# Reading a cold shock protein's aromatic face through an antibody

The target is a bacterial cold shock protein of the CspA family, and the binder is an antibody Fv with a heavy chain, HC, and a light chain, LC.

Target sequence: MAYGTVKFFNQEKGFGFITPDEGGQDVFVHVSAVQGSTLLREGQKVSYEVGQDRRTGKSRAEDVRGA

Starting design, heavy then light chain: VH: QVQLVQSGAEVKKPGSSVKVSCKASGGSFKENNISWVRQAPGQGLEWMGWIIPVAGTTNYAQKFQGRVIITADESSNTAYMELNSLKSEDTAVYYCAKIEFILIPGPLPTIGYYLSIWGQGTMVTVSS VL: DIVLTQTPLSLPVSLGDQASISCRSSQSITEDGNEIVVHWYLQKPGQSPKLLIYKTSERFSGVPDRFSGSGSGTDFTLKISRVEAEDLGVYFCSQGEIQAPATFGAGTKLELK

Folding the sequences together gives this model.
């Protein structure tokens, strides 16, 4: 379980990036990973799981919820 | 329609830096997401990186790791690409281009993009 | 990274010919398991590239209907039904996802015989 703040969210295309509370690279989020409401807003605090393929190192947010 | 106008040609010495500007006329700052692509003389196209200016989020090609810095300025609706520690192999035309995002559906939906409008290009020549 | 291989690298034609350019990707599915989508650009001599086809088959605004794109899996094709002088130049296929490197084919030069 990770926590962060939505850095921006493109409402039309349904994606954005999350600034992790722990620091590090911004985390990609697609609206399909957001639980409940699909509307994320810049500055919104969220909780999420980090999904990644260990082989490729590519990461993205999963099971994103308002915190 | 958005137009992208780039700064003029530059002649540089090895080891120096260049900073190319890309001013968007039209569109809003939040809509003008910019990719940088270069083309060495007689060669194909090589992606360098992109910026989402409203967030300041960037992504760089690994080849340019540590040498490229892409930034944007909201007040002038201008993106910049700075390439440091120039080598003769960096002689190329440098293009900025406007990103258009698309949904790529599937089991793990993601975002792709294409480059709708390209700047006129900036020739950077690196020679002693 | 997804490698795009264009064939042929040079395509000599006469005006009025049909032309066909191939773009083959190294993978039929991206690392996320999604299908590959390609885009096509034309670079006329002395000019910057211009978008022709996006999302494999969609013509960009102002592109004549003699241009068509198709394909799926690893195999993508750009066709020109009747080549005109203004169509001469270098054609590039491309793919890119926001979190992965964008890649271009090496280009196909469409030129007069």
């Amino acid at each position: 379980m990770a926590y962060g703040t939505v850095k921006f969210f493109n409402q039309e295309k349904g994606f954005g990036f999350i600034t992790p509370d722990e620091g590090g690279q911004d985390v990609f989020v697609h609206v399909s990973a957001v639980q409940g409401s699909t509307l994320l807003r810049e500055g919104q605090k969220v909780s999420y799981e980090v999904g990644q393929d260990r082989r490729t190192g590519k990461s993205r947010a999963e099971d994103v919820r308002g915190a | 329609q958005v137009q992208l106008v780039q700064s003029g040609a530059e002649v540089k010495k090895p080891g120096s830096s260049v900073k190319v500007s890309c001013k968007a006329s039209g569109g809003s700052f939040k809509e003008n997401n910019i990719s940088w692509v270069r083309q060495a003389p007689g060669q194909g196209l090589e992606w360098m990186g992109w910026i989402i200016p409203v967030a300041g989020t960037t992504n760089y090609a690994q080849k340019f790791q540590g040498r490229v810095i892409i930034t944007a300025d909201e007040s002038s609706n201008t993106a910049y690409m700075e390439l440091n520690s120039l080598k003769s192999e960096d002689t190329a035309v440098y293009y900025c281009a406007k990103i258009e995002f698309i949904l790529i559906p599937g089991p793990l939906p993601t975002i792709g993009y294409y480059l709708s409008i390209w700047g006129q290009g900036t020739m950077v020549t690196v020679s002693s | 990274d997804i490698v795009l291989t264009q064939t042929p690298l040079s395509l000599p034609v006469s005006l009025g010919d049909q032309a066909s350019i191939s773009c083959r990707s190294s993978q039929s599915i991206t690392e996320d398991g999604n299908e590959i989508v390609v885009h096509w650009y034309l670079q006329k001599p002395g000019q910057s590239p211009k978008l022709l086809i996006y999302k494999t088959s969609e013509r960009f605004s102002g592109v004549p209907d003699r241009f068509s794109g198709s394909g799926s899996g690893t195999d993508f094709t750009l066709k020109i039904s009747r080549v005109e002088a203004e169509d001469l130049g270098v054609y590039f296929c491309s793919q890119g996802e926001i979190q992965a490197p964008a890649t271009f084919g090496a280009g196909t030069k469409l030129e007069l015989k």

Residues are numbered sequentially along each chain shown. Everything here, structures and outcomes alike, is computed by a structure prediction model, and no experiment has confirmed any of it.

## The site

Cold shock proteins are small beta barrels that bind single-stranded nucleic acids. The face we are looking at carries target F8, F15, F17, F28 and H30, a patch of aromatic rings. Around it sit positive charges: K7, K13, K58, R60, and the loop residues R54 and R55. A few acids, D26, D53 and E62, are scattered among them.

In the starting design, CDR-H2 covers F8 and F17, mainly through HC I52, V54, A55 and T57. CDR-H3 brings HC F101 to F15 and HC I111 to F15, F28 and H30, while HC L108 reaches R60. From the light chain, LC I98 rests on F15, F17 and F28, and LC Q99 sits by F28 and K58. Each mutant is built on the best design so far, which I call the incumbent.

## CDR-H2 over F8 and F17

We begin with HC I52M/LC I98V, one edit in CDR-H2 and one in CDR-L3. Predicted binding is weaker, and the starting design remains the incumbent. The isoleucine at HC 52 touches F8; the longer methionine spreads over F8, F15 and F17. On the other side, LC I98 touches three phenylalanines and valine keeps only F28. The smaller valine probably gives up useful hydrophobic contact, though the two edits are not separated.

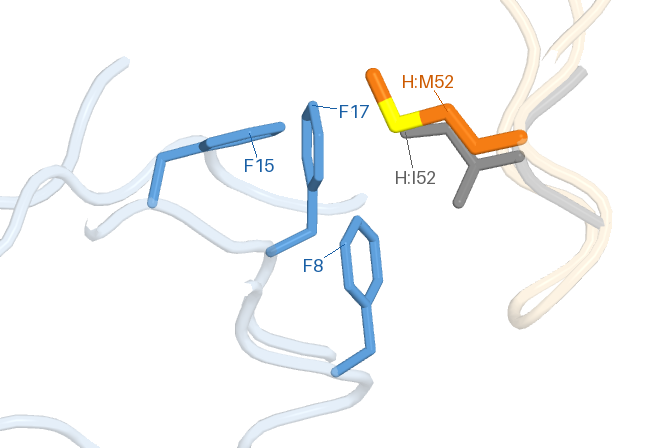
HC I52M near target F8, F15 and F17, with the old side chain in gray, the new one in orange and the target's residues in blue. Each close-up shows one of several predicted models, with close polar atoms joined by dashes; only those that persist from model to model count as bonds in the text.

HC I52D/L108E puts an acid in CDR-H2 and another in CDR-H3. Predicted affinity falls sharply, and the incumbent stays. Before the edits, I52 lies on F8 and L108 on R60. Afterwards the model cannot place either new side chain reliably, so there are no new contacts to interpret. A likely problem is the aspartate, whose charge is poorly suited to a phenylalanine surface.

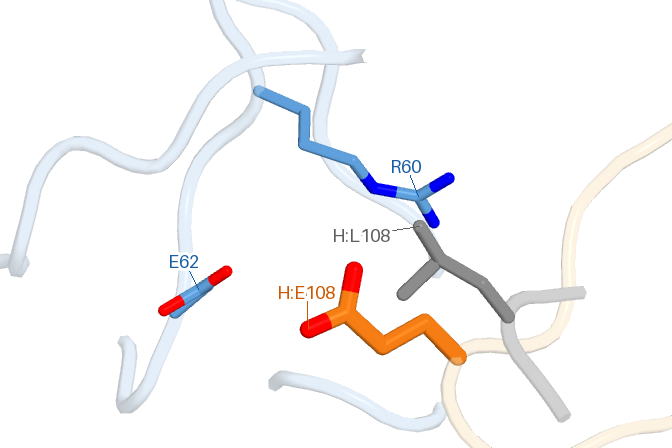
HC L108E near target R60 and E62.

HC T57I/T110S/LC F60Y touches CDR-H2, CDR-H3 and CDR-L2. Predicted affinity is essentially unchanged, and the incumbent stays. At HC 57, threonine meets F17, while isoleucine meets K7, F8 and F17. HC N59 gains a hydrogen bond to K58, but HC A55 loses its contact with K7. HC 110 is only marginal to the interface before and after, and LC 60 has no lasting contact either way. The extra hydrophobic surface at 57 may be offset elsewhere, but the contacts do not settle it.

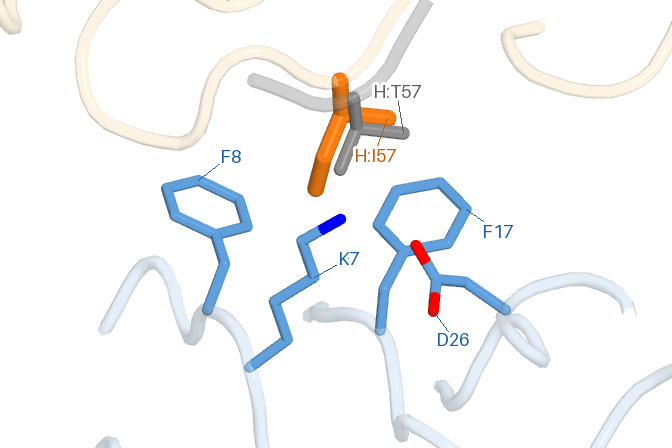
HC T57I near target K7, F8, F17 and D26.

## The CDR-H3 tip near R54 and R60

HC P105K/L108Y changes two residues of CDR-H3. Predicted affinity rises, and this mutant becomes the incumbent. Leucine 108 rests on R60; tyrosine 108 moves its contact to R54 and forms a hydrogen bond to E62. K105, like the proline before it, makes no steady contact with the target. In CDR-H2, T57 gains a hydrogen bond to D26 and N59 one to K58. My inference is that tyrosine suits this polar, charged edge because it offers both a ring and a hydroxyl, but the gain belongs to the pair.

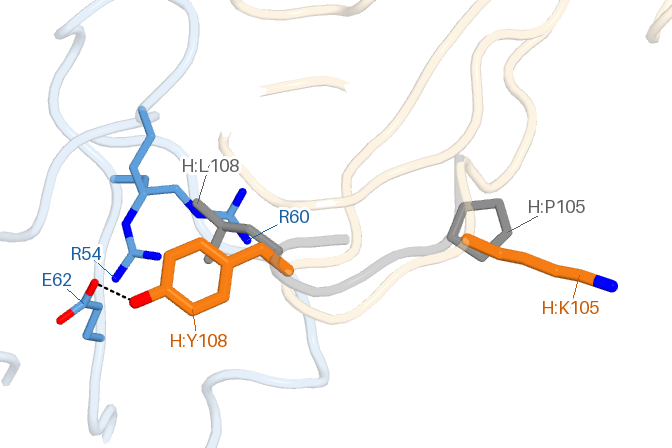
HC L108Y and P105K near target R54, R60 and E62.

HC Y108E/I111S returns to the same loop. Predicted binding is far weaker, so the tyrosine design stays the incumbent. Glutamate 108 loses both R54 and E62 and makes only slight contact with R60. Deeper in the site, I111 covers F15, F28 and H30, whereas serine 111 keeps F15 alone. Serine is small and polar, so it probably leaves the aromatic patch poorly covered. How much of the drop comes from each edit is unknown.

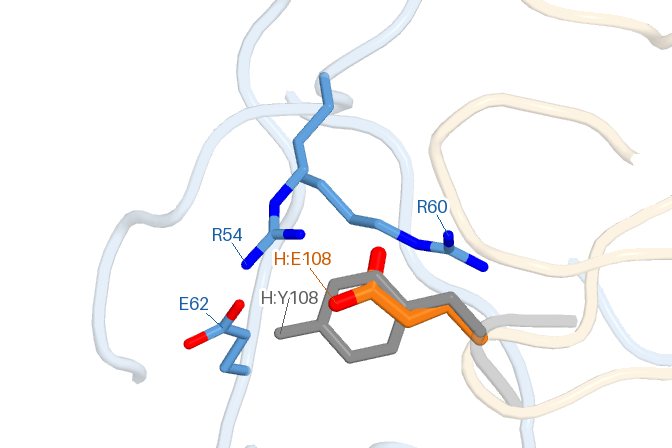
HC Y108E near target R54, R60 and E62.

## CDR-H2 between K7, F17 and D26

HC A55D/T57R/LC Q95F combines two CDR-H2 edits with one in CDR-L3. Predicted affinity drops steeply, and the incumbent is kept. In the incumbent, A55 touches K7 and F8 and its backbone hydrogen-bonds to K7; T57 touches F17 and hydrogen-bonds to D26; LC Q95 hydrogen-bonds to R55. None of the three replacements gets a dependable position in the model. One plausible reason is that charged aspartate and arginine fit badly beside F8 and F17.

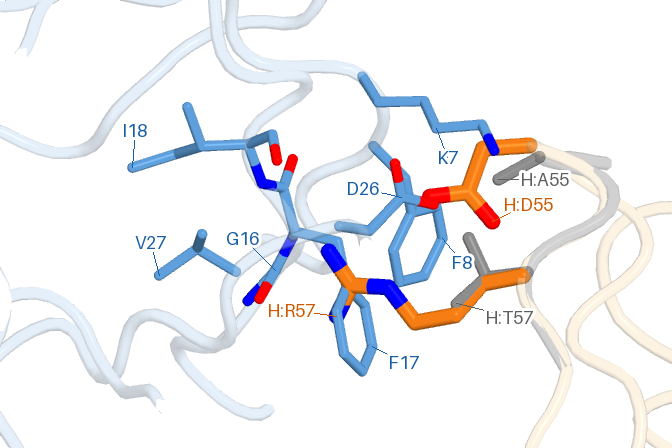
HC T57R and A55D laid onto the earlier design's pose, near target K7, F8, F17 and D26.

HC A55S/T57I edits the same two heavy-chain positions. Predicted binding is stronger, and this mutant is the new incumbent. Serine 55 still touches F8 but gives up K7, including the backbone hydrogen bond. Isoleucine 57 keeps F17 and adds K7, at the cost of threonine's hydrogen bond to D26. Nearby, V54 gains contact with F8, I52 leaves F17, and P109 leaves S32. The larger hydrophobic side chain at 57 probably suits F17 better than threonine does, although the two edits arrive together.

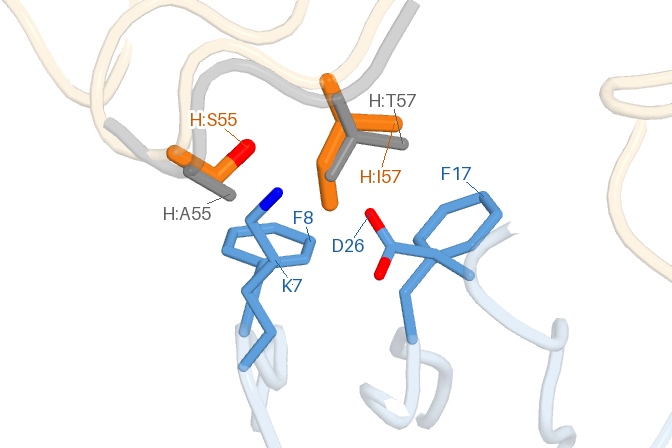
HC T57I and A55S near target K7, F8, F17 and D26.

HC I57T/F101Y/LC I98V puts threonine back at 57 and adds edits in CDR-H3 and CDR-L3. Predicted affinity falls sharply; the incumbent holds. Threonine 57 keeps F17 but loses K7. Tyrosine 101 keeps everything phenylalanine had: contact with K13 and F15, and a backbone hydrogen bond to K13. Valine 98 retains only F28. HC W50 and I52 pick up F17, and S55 picks up K7, while LC Q95 and A100 lose R55. Trimmed hydrophobic side chains at 57 and 98 may account for part of the fall.

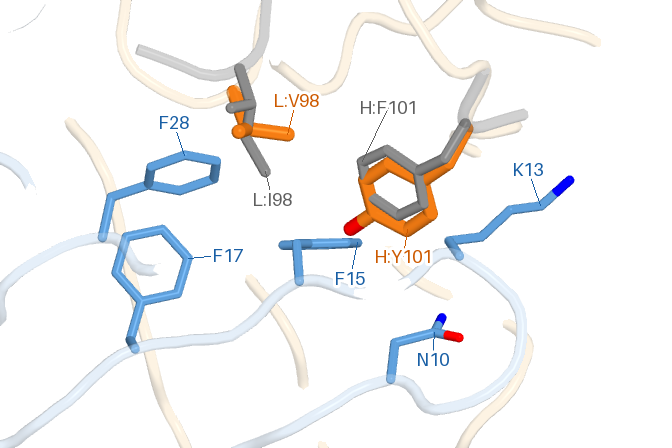
HC F101Y and LC I98V near target K13, F15, F17 and F28.

## HC F101 beside K13 and F15

HC F101G/LC T30S/E31K takes the CDR-H3 phenylalanine down to glycine and edits two neighbours in CDR-L1. Predicted binding is much weaker, and the incumbent remains. F101 covers K13 and F15, with its backbone hydrogen-bonded to K13; LC E31 lies against R54 and R55; LC T30 has no steady contact. The model is unsure where all three new residues go. Glycine has no side chain to offer F15, which is a reasonable suspect but not an isolated one.

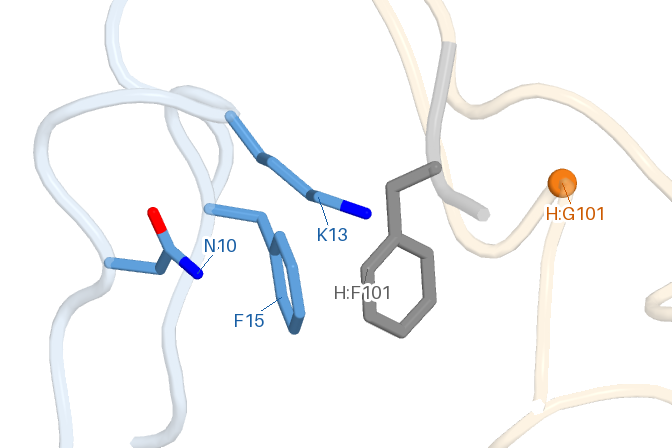
HC F101G near target N10, K13 and F15.

HC F101Y/LC I98V repeats an earlier combination but leaves I57 alone. Predicted affinity falls, though less severely than when I57T is also present, and the incumbent stays. That comparison isolates I57T: on this background, going back to threonine makes the prediction worse. Tyrosine 101 again keeps its contacts with K13 and F15. Valine 98 holds F17 and F28 but loses F15, HC I111 loses F28, and LC Q95 and A100 both lose R55. HC W50 gains F17. The lost hydrophobic contact may matter, but the contacts do not divide the blame between 101 and 98.

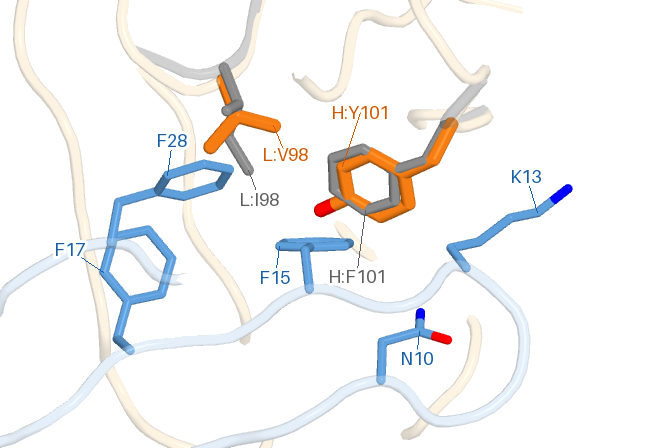
HC F101Y and LC I98V near target K13, F15, F17 and F28.

HC I52P/F101Y/LC Q99K spans CDR-H2, CDR-H3 and CDR-L3. Predicted affinity falls a long way, and the incumbent stays. I52 had covered F8, and F101 had covered K13 and F15. LC Q99 had touched F28 and K58, with a backbone hydrogen bond to K58 and a side-chain one to the backbone of S59. No replacement is placed with confidence. Lysine at 99 brings a positive charge close to K58, so repulsion is one likely contributor.

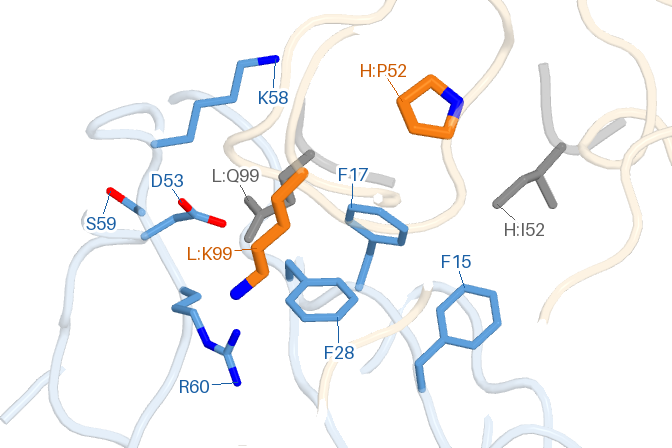
LC Q99K and HC I52P laid onto the earlier design's pose, near target F15, F17, F28, K58 and S59.

HC F101I/P109E/LC D32A edits CDR-H3 twice and CDR-L1 once. Predicted binding is far weaker; the incumbent is unchanged. Isoleucine 101 still touches K13 and F15 but loses the backbone hydrogen bond to K13. Glutamate 109 keeps the backbone bond to R60 and adds one to H30. LC D32, despite lying near the like-charged D53, had touched R54 and hydrogen-bonded to its backbone; alanine 32 has no steady contact. Alanine's side chain cannot hydrogen-bond, so that loss probably hurts. Contacts also disappear between V54 and F8, I111 and H30, and LC Q95 and R55, while I52 gains F15.

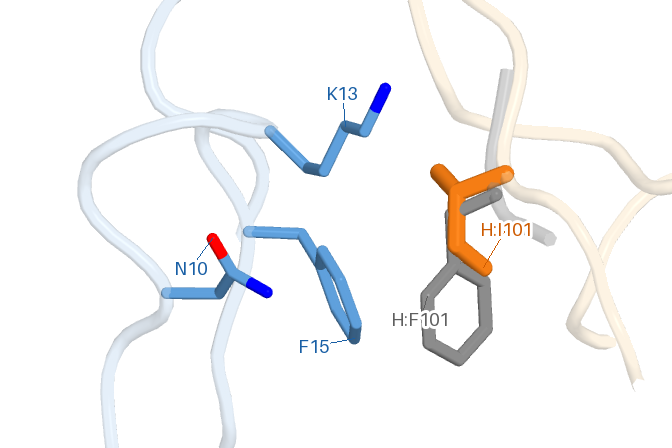
HC F101I near target N10, K13 and F15.

HC I57L/F101L/LC E31L installs three leucines, in CDR-H2, CDR-H3 and CDR-L1. Predicted affinity drops heavily, and the incumbent stays. Leucine 57 swaps K7 for F8 and keeps F17. Leucine 101 keeps K13, F15 and the backbone bond. LC E31 had lain against R54 and R55; leucine there just grazes R55. Removing a negative charge beside two arginines is a plausible cost. V54 also loses F8, N59 loses K58 and I111 loses H30, against small gains from L103 on H30 and LC A100 on T56.

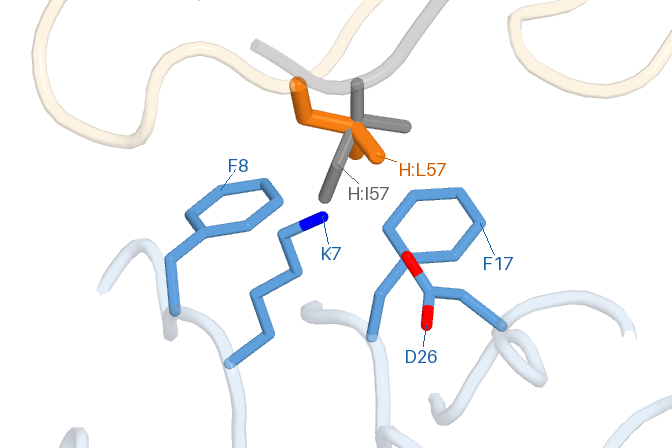
HC I57L near target K7, F8, F17 and D26.

HC F101L/P109T stays within CDR-H3. Predicted binding is again much weaker, and the incumbent stands. Yet leucine 101 keeps the contacts phenylalanine made, and threonine 109 keeps its backbone bond to R60 while adding contact with H30. The losses lie elsewhere: N59 from K58, LC I2 from R55, and LC I98 from F17. Leucine lacks an aromatic ring, which may matter beside F15, but the contacts alone do not explain so large a fall.

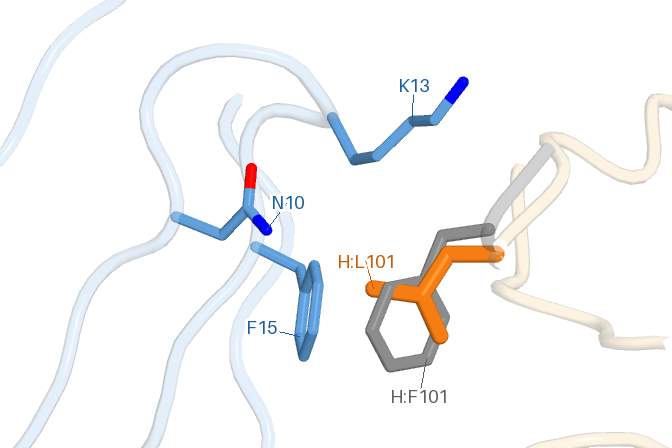
HC F101L near target N10, K13 and F15.

## CDR-H2 and the light chain

HC I52K/LC E97D pairs CDR-H2 with CDR-L3. Predicted affinity falls sharply, leaving the incumbent in place. I52 sits on F8, while LC E97 forms a salt bridge with R55 despite the nearby D53. Neither lysine nor aspartate is positioned reliably. Lysine's charge is probably a poor exchange for isoleucine against F8; the shorter acid at 97 cannot be judged separately.

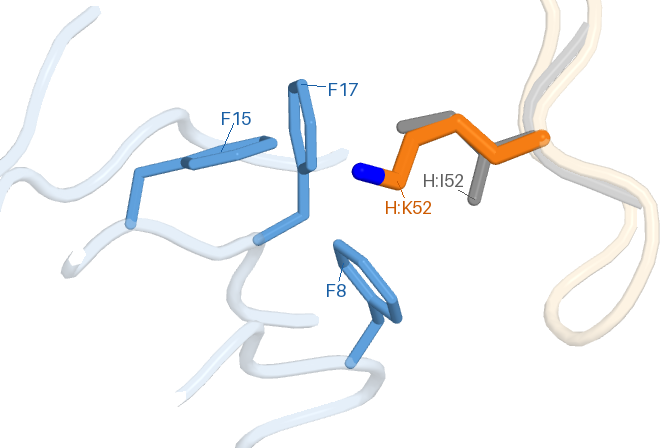
HC I52K laid onto the earlier design's pose, near target F8, F15 and F17.

HC S55A/LC G33D/I98V edits CDR-H2, CDR-L1 and CDR-L3. Predicted binding is stronger, and this mutant becomes the incumbent. Alanine 55 keeps serine's contact with F8. LC 33 has no steady contact as glycine or as aspartate. Valine 98 retains F28 but gives up F15 and F17, and LC A100 loses R55, while the backbone of LC Q99 gains a hydrogen bond to T56. On balance the contacts do not clearly explain the gain, and no single edit can claim it.

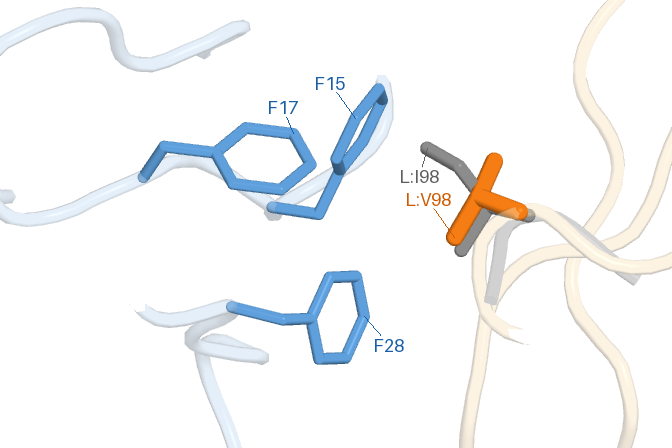
LC I98V near target F15, F17 and F28.

That mutant is the overall best, and its predicted affinity is far above the starting design's. It carries HC T57I, P105K and L108Y with LC G33D and I98V; HC 55 is alanine, as it was at the start.

Final design, heavy then light chain: VH: QVQLVQSGAEVKKPGSSVKVSCKASGGSFKENNISWVRQAPGQGLEWMGWIIPVAGITNYAQKFQGRVIITADESSNTAYMELNSLKSEDTAVYYCAKIEFILIKGPYPTIGYYLSIWGQGTMVTVSS VL: DIVLTQTPLSLPVSLGDQASISCRSSQSITEDDNEIVVHWYLQKPGQSPKLLIYKTSERFSGVPDRFSGSGSGTDFTLKISRVEAEDLGVYFCSQGEVQAPATFGAGTKLELK

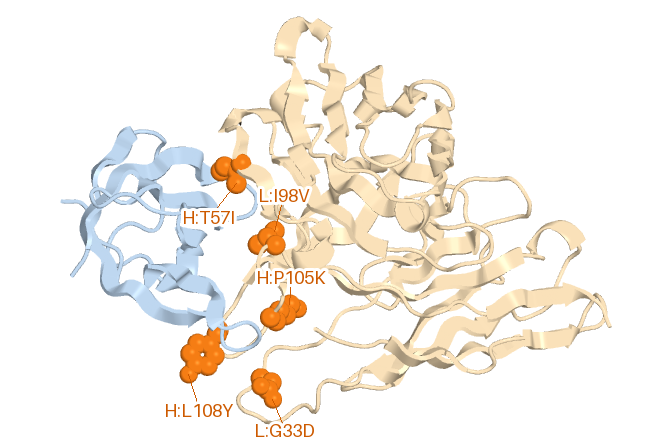
The whole final complex, with the target in pale blue, the binder in pale orange and the side chains that differ from the start as orange spheres.

## What this target wants from a binder

The predictions favor a hydrophobic core over the aromatic patch. At HC 52, isoleucine outlasts methionine, aspartate, proline and lysine, though each was tested alongside other edits. At HC 57, isoleucine has the best support, because reverting it to threonine deepens a loss on an otherwise identical background. HC 55 does well small, as alanine or serine. HC I111 is worth keeping for F15, F28 and H30, with its one replacement, serine, tested only in company.

Phenylalanine is the favored choice at HC 101: tyrosine, glycine, isoleucine and leucine all appear only in weaker mutants, never alone. LC 98 is less strict, since valine occurs in both weaker and stronger designs.

At the charged rim, the predictions favor tyrosine at HC 108 over glutamate, and keeping LC E31, D32 and E97 near R54 and R55. LC Q99 looks better left neutral beside K58. What to avoid, then, is charge against the phenylalanines, added positive charge near the target's lysines and arginines, and lost hydrophobic cover over the rings. Because most edits came in groups, these remain leanings, not rules.